Scientist: A lone tyrosine sits among the methionine, valine and leucines of this site, on a thioredoxin-like fold domain-containing protein from the Asgard group. The binder is a nanobody, and numbering runs sequentially along each chain, without an antibody scheme.

The target is: MKLKIFTKVDCPNCPLAKALGKKFETNGTAVEWYDLDEEEGLMEAVYHDVLSTPSLLVFTENDTLAKAWHGKVPEENELKKALKIEE

The starting nanobody is: QVQLQESGGGLVQPGSSLRLSCAASGFTFSENVMHWVRQAPGKGPEWVSIINSKGTRTNYATSVKGRFSISRDNPSKTLYLQMNSLRPEDSAVYYCARPEFRGNILLIGGDYAYRGQGTQVTVSS

Predicted starting complex, target first:
Amino acid sequence: MKLKIFTKVDCPNCPLAKALGKKFETNGTAVEWYDLDEEEGLMEAVYHDVLSTPSLLVFTENDTLAKAWHGKVPEENELKKALKIEE
Amino acid sequence: QVQLQESGGGLVQPGSSLRLSCAASGFTFSENVMHWVRQAPGKGPEWVSIINSKGTRTNYATSVKGRFSISRDNPSKTLYLQMNSLRPEDSAVYYCARPEFRGNILLIGGDYAYRGQGTQVTVSS
């Protein structure tokens, strides 16, 4: 499972998304960071129909979209479930 | 003043090809990501294709992938969309535009301050 996080400047809830994503990354989750203020981040966002920030998208290892949160930050337990992380 | 002018639309039969052009002025075209958006009657705008500033990376909506090709010529400040194997569902007004944000929202389609008048593509049997 892989997590793609889309953020930008001028984005009130992006700090919360960054903090959540960092927590999972520190614990071994594969996290890709996309800044929509950068060209490559914008390209990726449009490709996935990400039209607001923050957005968090969970992909399988076969690059199939499994779960998405557009313009909002999920609860930590919701993200764990989508990433199939067991305690 | 930013100006974008689309051309190359028309009335064609299914299976036909068309090439759209977009002439840009009033901004540094070569430093900007550009995209094509289309809007059919009674529908919201739909993202079609996007190209990075250097023209080295492109992406397409699933509905047009394999049939449409976006390109750009930075010296002439021109954006292109080659449309092959046209279908009736491709009928729309096509706009070139520079992606823009309102805060944390990416604006697609008709609310862009920097889009042209559009060019009509009609595919009819």

How do they meet?

Colleague: All the structures and outcomes here are computed predictions, and none is a measurement. The nanobody's V33, W47, I50, N52 and N59 cover a target helix bearing E39, L42, M43, V46 and that tyrosine, Y47. Its CDR3 reaches the neighbouring target loops, around K8, C11, L36 and L51 to T53.

Scientist: Take P99G, in CDR3. The proline rests against target L42. What happens without it?

Colleague: Predicted binding is essentially unchanged, so the starting design stays. Glycine makes no lasting contact, which suggests the proline's touch on L42 contributes little.

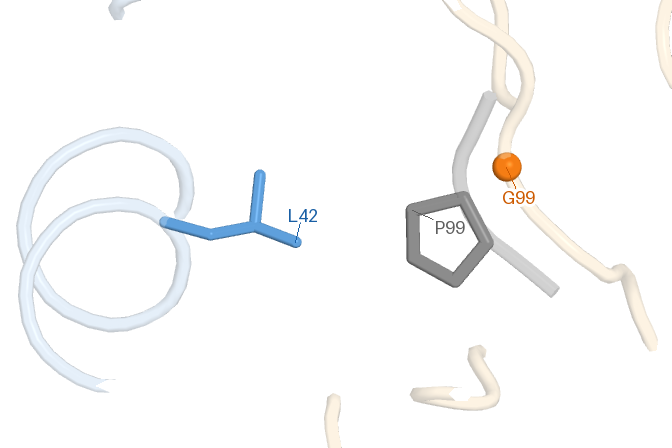
P99G beside target L42, with the old side chain in gray, the new in orange and target residues in blue. These views use one predicted model apiece and draw its polar contacts as dashes; the text goes by what most predictions agree on, which may be fewer bonds.

Scientist: What about I50Y with I105W? I50, in CDR2, lies against target M43 and V46, and I105, in CDR3, against target S52.

Colleague: That mutant ranks far worse and is dropped. It has no reliably predicted placement on the target, so there are no new contacts to read. Either large ring might crowd the interface, but the pair doesn't say which.

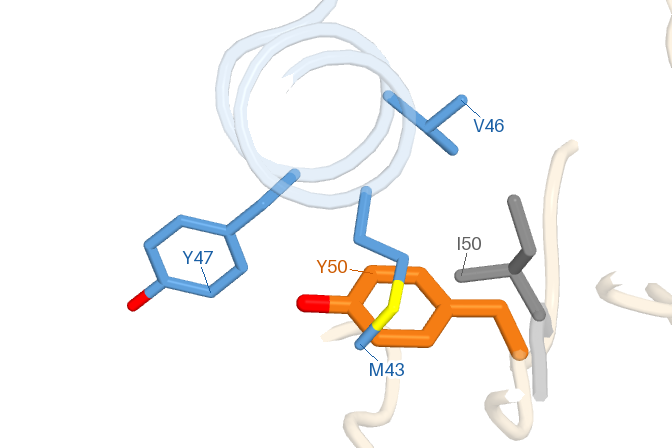
I50Y with target M43, V46 and Y47.

Scientist: And G103Y with I108L, both in CDR3? The glycine's backbone hydrogen-bonds to target K8, and I108 touches target L51.

Colleague: The ranking is about the same, and neither change is kept. Both new residues preserve those contacts, though binder R57 stops packing against target E40 and binder L106 leaves target L42. A bond made through the backbone apparently doesn't require glycine here.

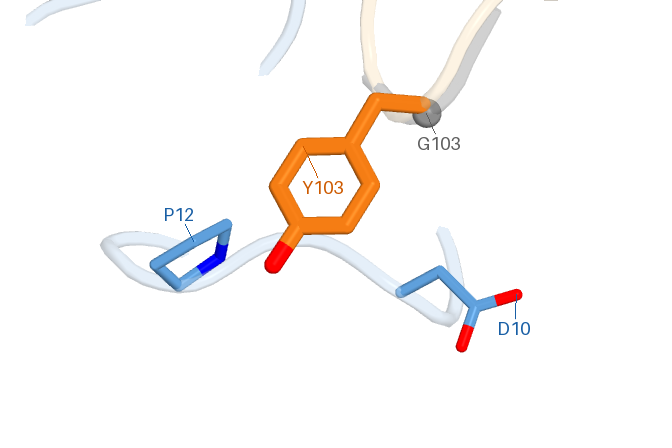
G103Y near target D10 and P12.

Scientist: L107Y changes a CDR3 leucine that has no consistent contact with the target. Does it matter?

Colleague: Predicted binding is improved, making this the best design so far. The tyrosine has no stable partner on the target either, while binder N52 loses its contact with target E39 and binder I108 with target L51. The contacts don't explain the gain.

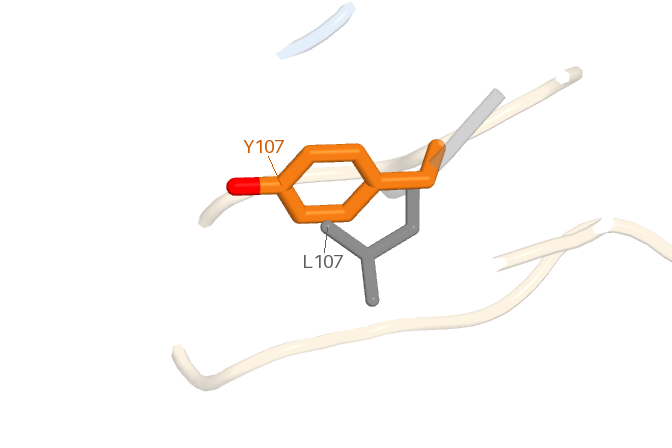
L107Y, with no target residue near enough to show.

Scientist: With Y107 in place, how does I105R fare? The isoleucine now only grazes target L51 and S52.

Colleague: It ranks worse, so isoleucine stays. Arginine brushes the same two residues and finds no salt bridge. It may bring a charge to the interface with nothing to compensate for it.

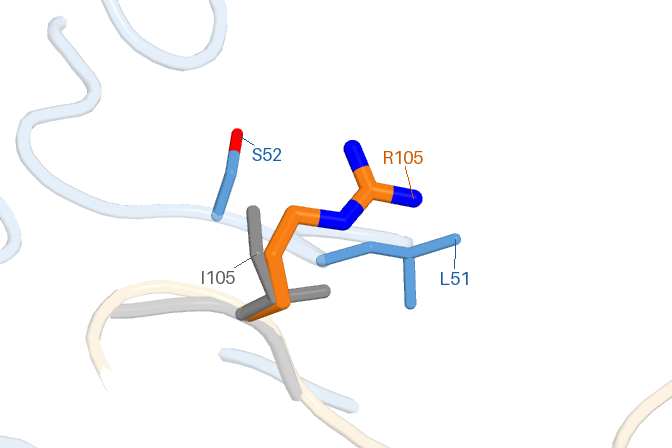
I105R beside target L51 and S52.

Scientist: In CDR1, V33 sits against target E39 and L42. What does V33G do?

Colleague: Predicted binding is greatly reduced, and valine is retained. Glycine loses L42 and scarcely reaches E39. Removing the small branched side chain probably leaves a gap over the target helix.

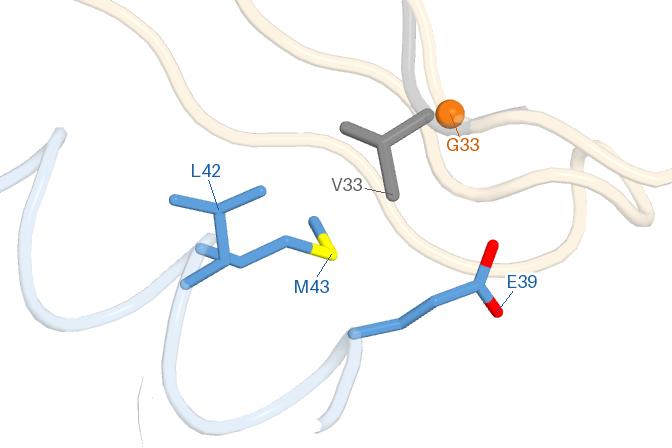
V33G with target E39, L42 and M43.

Scientist: Consider N104S with I105G. In CDR3, N104 contacts target C11 and T53, bonding to the T53 backbone through both its own backbone and its side chain. I105 skims target L51 and S52.

Colleague: The pair ranks far worse and is discarded. Serine keeps only the backbone bond, and glycine still skims the same residues. Binder F101 gains target L51, while binder L106 loses target L42. The lost contacts could be responsible, as could a loop loosened by glycine.

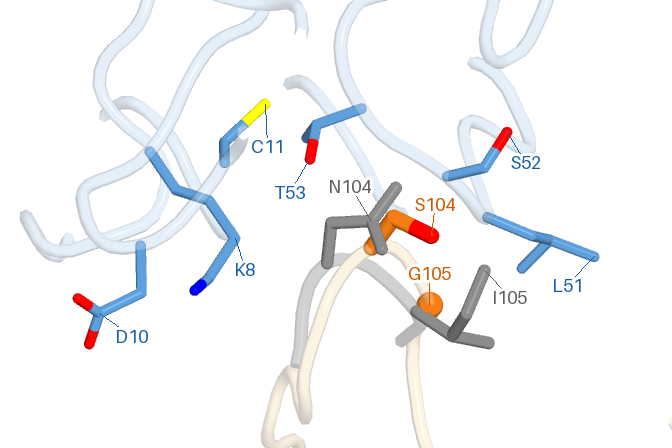
N104S and I105G with target K8, D10, C11, L51, S52 and T53.

Scientist: How about P99S with A113L, both in CDR3? The proline leans on target L42, and the alanine has no regular target contact.

Colleague: This mutant ranks better, and both changes carry forward. S99 only brushes L42, and L113 doesn't engage the target. Binder H35 and I108 now meet target V46, although binder F101 loses target L42 and binder N104 loses target C11. The loop may settle differently over the helix, but neither change can take the credit alone.

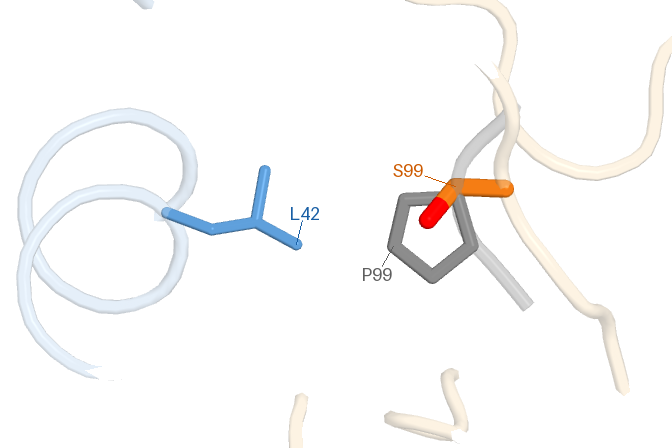
P99S beside target L42.

Scientist: Then L113K puts a charge in place of that new leucine, which has no target partner. What follows?

Colleague: Predicted binding is about unchanged, so L113 remains. Lysine has no partner either, though the F101 and N104 contacts just lost come back. The position seems not to need a hydrophobic side chain.

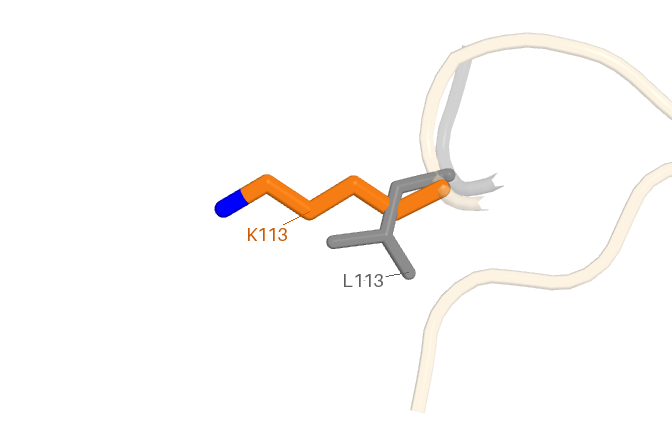
L113K, with no target residue close enough to draw.

Scientist: S53, in CDR2, hydrogen-bonds to target E39 through both its backbone and its hydroxyl. What is the effect of S53F?

Colleague: The mutant ranks far worse, and serine stays. Phenylalanine lies against E39 but makes neither bond, while binder N104 regains target C11. A nonpolar ring is likely a poor substitute for hydrogen-bond donors around a carboxylate.

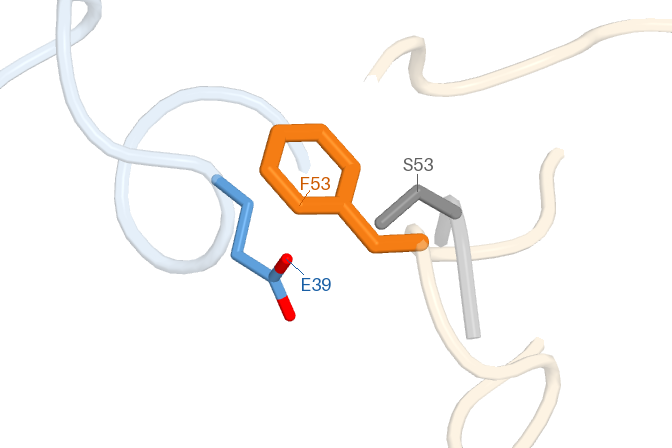
S53F beside target E39.

Scientist: What of R57T with N104S? R57, in CDR2, forms a salt bridge with target E40, and N104 touches target T53 and bonds to its backbone.

Colleague: Together they reduce predicted binding, so neither is adopted. Threonine trades the salt bridge for contact with target M43. This time serine keeps the bonds to T53 and also touches target C11. The contacts give no clear cause, and either change could be responsible.

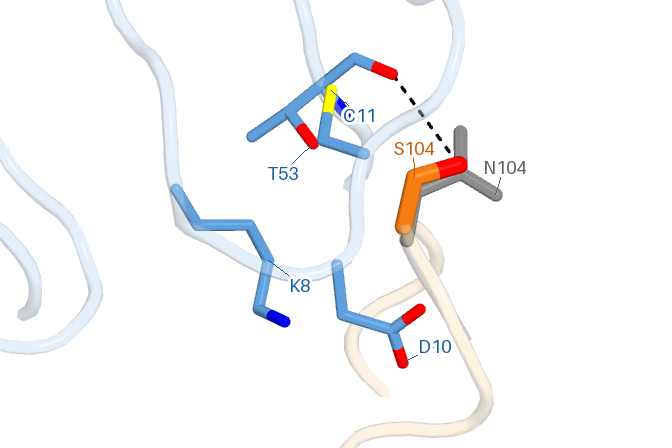
N104S with target K8, D10, C11 and T53.

Scientist: Suppose I50V comes with F101M. I50 covers target M43 and V46, while F101, in CDR3, lies against target K8 and L36.

Colleague: That ranks worse and is set aside. Both replacements reach the same target residues as before. Each is smaller than the residue it replaces, so one or both may fill the space less snugly.

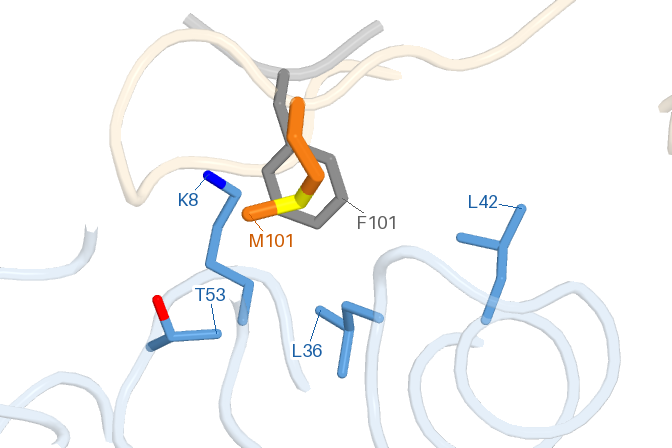
F101M with target K8, L36, L42 and T53.

Scientist: And F101V alone, replacing that ring against target K8 and L36?

Colleague: Predicted binding is sharply reduced, so phenylalanine is kept. Valine holds on to K8 but loses L36, while binder I105 settles against target S52. This position probably needs a large hydrophobic side chain to reach the target's leucine.

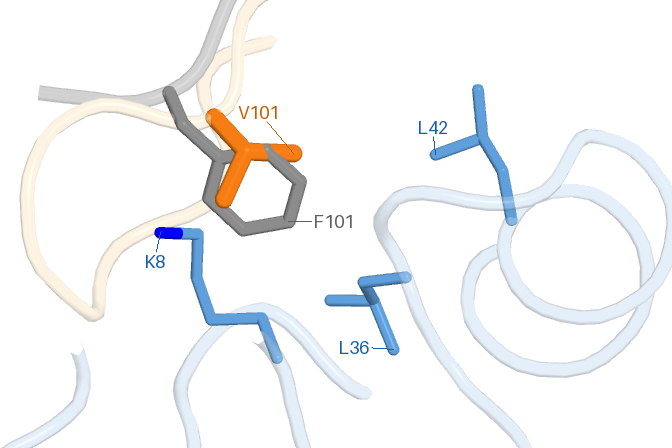
F101V with target K8, L36 and L42.

Scientist: R57S changes only the arginine that pairs with target E40. How does it compare?

Colleague: It ranks better and becomes the best design so far. The salt bridge is gone, and serine just grazes target M43. An exposed ion pair often gains little over contact with water, and a small residue may fit beside the helix more easily than a long, flexible one.

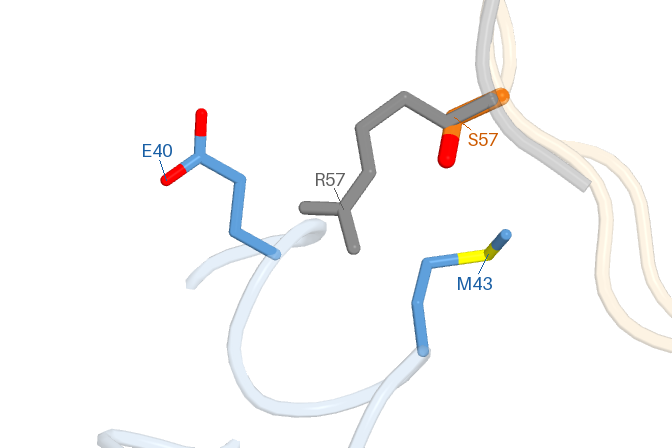
R57S with target E40 and M43.

Scientist: Now take N59D with G103D. N59, in CDR2, bonds to the backbone of target M43 and rests on target Y47. G103 has its backbone bond to target K8.

Colleague: Predicted binding is reduced, and both are left out. D59 keeps Y47 but loses the hydrogen bond, and D103 has no lasting contact. Binder N104 also loses its side-chain bond to target T53, while binder S57 gains firmer contact with M43. Aspartate cannot donate a hydrogen bond as asparagine does, and added negative charge may suit this acidic site poorly, but the two changes aren't separated.

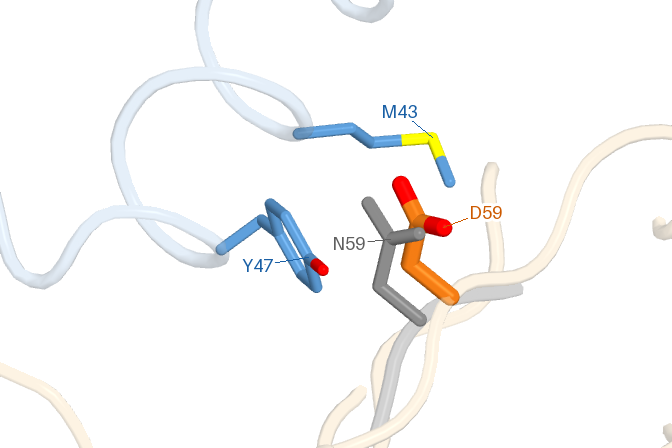
N59D with target M43 and Y47.

Scientist: R102, in CDR3, makes no persistent contact with the target. What happens with R102Y?

Colleague: It ranks worse, leaving arginine in place. Tyrosine makes no such contact either, and binder N59 loses its bond to target M43. Nothing local explains the result, though an effect on loop shape or overall charge is possible.

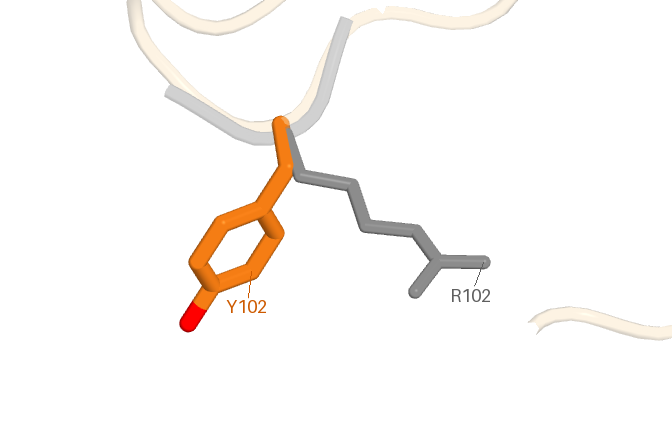
R102Y, with no target residue within drawing range.

Scientist: Back at binder position 57, serine lightly touches target M43. What about S57Y?

Colleague: Predicted binding is much reduced, so serine remains. Tyrosine makes fuller contact with M43, but binder N59 loses its bond to that residue's backbone. The ring may push its neighbours out of position, which would fit the preference for serine over arginine.

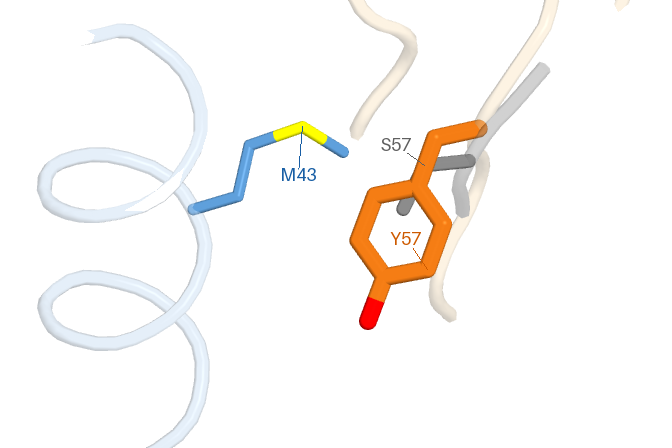
S57Y beside target M43.

Scientist: S53K puts a lysine where serine's backbone and hydroxyl bond to target E39. How does that rank?

Colleague: Worse, and the change isn't kept. Lysine preserves the backbone bond and lies against E39, but forms no salt bridge. Binder N52 gains contact with E39 as binder V33 loses it. Taken with S53F, this suggests that a well-placed hydroxyl matters more here than bulk or opposite charge.

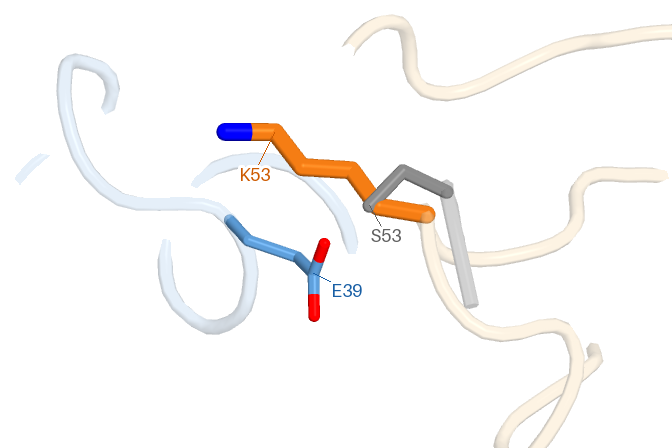
S53K beside target E39.

Scientist: L106, in CDR3, nestles against target L42 and L51 and pairs backbone to backbone with L51. What does L106F give?

Colleague: The mutant ranks far worse, so leucine stays. Phenylalanine keeps those contacts and adds target V46, while binder N52 loses target M43. The ring may be too big for this hollow, wedging the surfaces apart despite touching more.

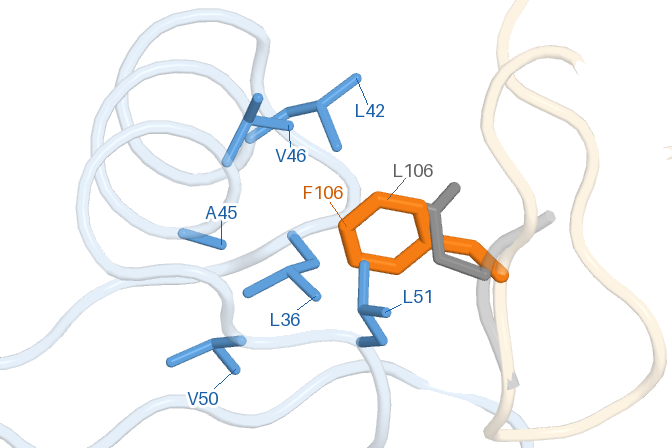
L106F with target L36, L42, A45, V46, V50 and L51.

Scientist: Which design is best overall?

Colleague: The one carrying R57S, P99S, L107Y and A113L. It ranks far better than the start, and its interface is predicted with confidence.

Its sequence is: QVQLQESGGGLVQPGSSLRLSCAASGFTFSENVMHWVRQAPGKGPEWVSIINSKGTSTNYATSVKGRFSISRDNPSKTLYLQMNSLRPEDSAVYYCARSEFRGNILYIGGDYLYRGQGTQVTVSS

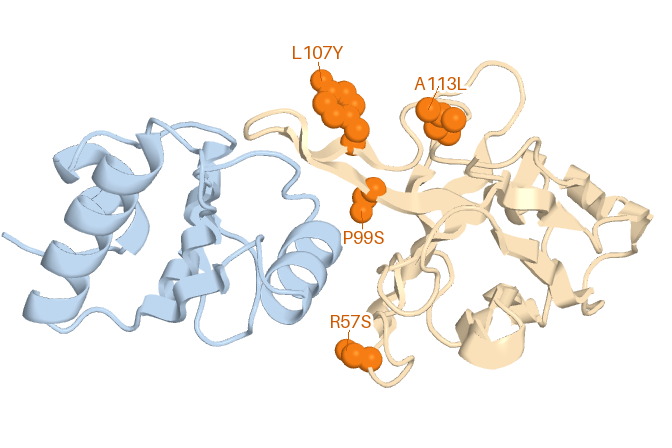
The whole final complex, with the target pale blue, the binder pale orange and the side chains changed by R57S, P99S, L107Y and A113L as orange spheres.

Scientist: So what does this target want from a binder?

Colleague: The predictions favor closely sized hydrophobic side chains at the core: binder V33 against target E39 and L42, F101 against target K8, L36 and L42, and L106 against target L42 and L51. Binder I50, over target M43 and V46, probably belongs with them, though it changes only in paired mutants. Binder H35, W47 and I108 complete the cover of target V46.

Around that core, they favor short polar residues and backbone hydrogen bonds. The clearest case is binder S53 on target E39. Binder N59, G103 and N104 bond to target M43, K8 and T53 respectively, although the evidence for them also comes from paired changes.

The predicted gains come from positions that end up with little direct contact: a small serine at 57, tyrosine at 107, and serine at 99 together with leucine at 113, where lysine does about as well. The predictions argue against shrinking binder positions 33 or 101, putting bulk at 53, 57 or 106, placing arginine at 105 or tyrosine at 102, and adding aspartates at 59 and 103 together. On this target, they appear to reward a side chain that fits its space more than one that adds a contact or a salt bridge.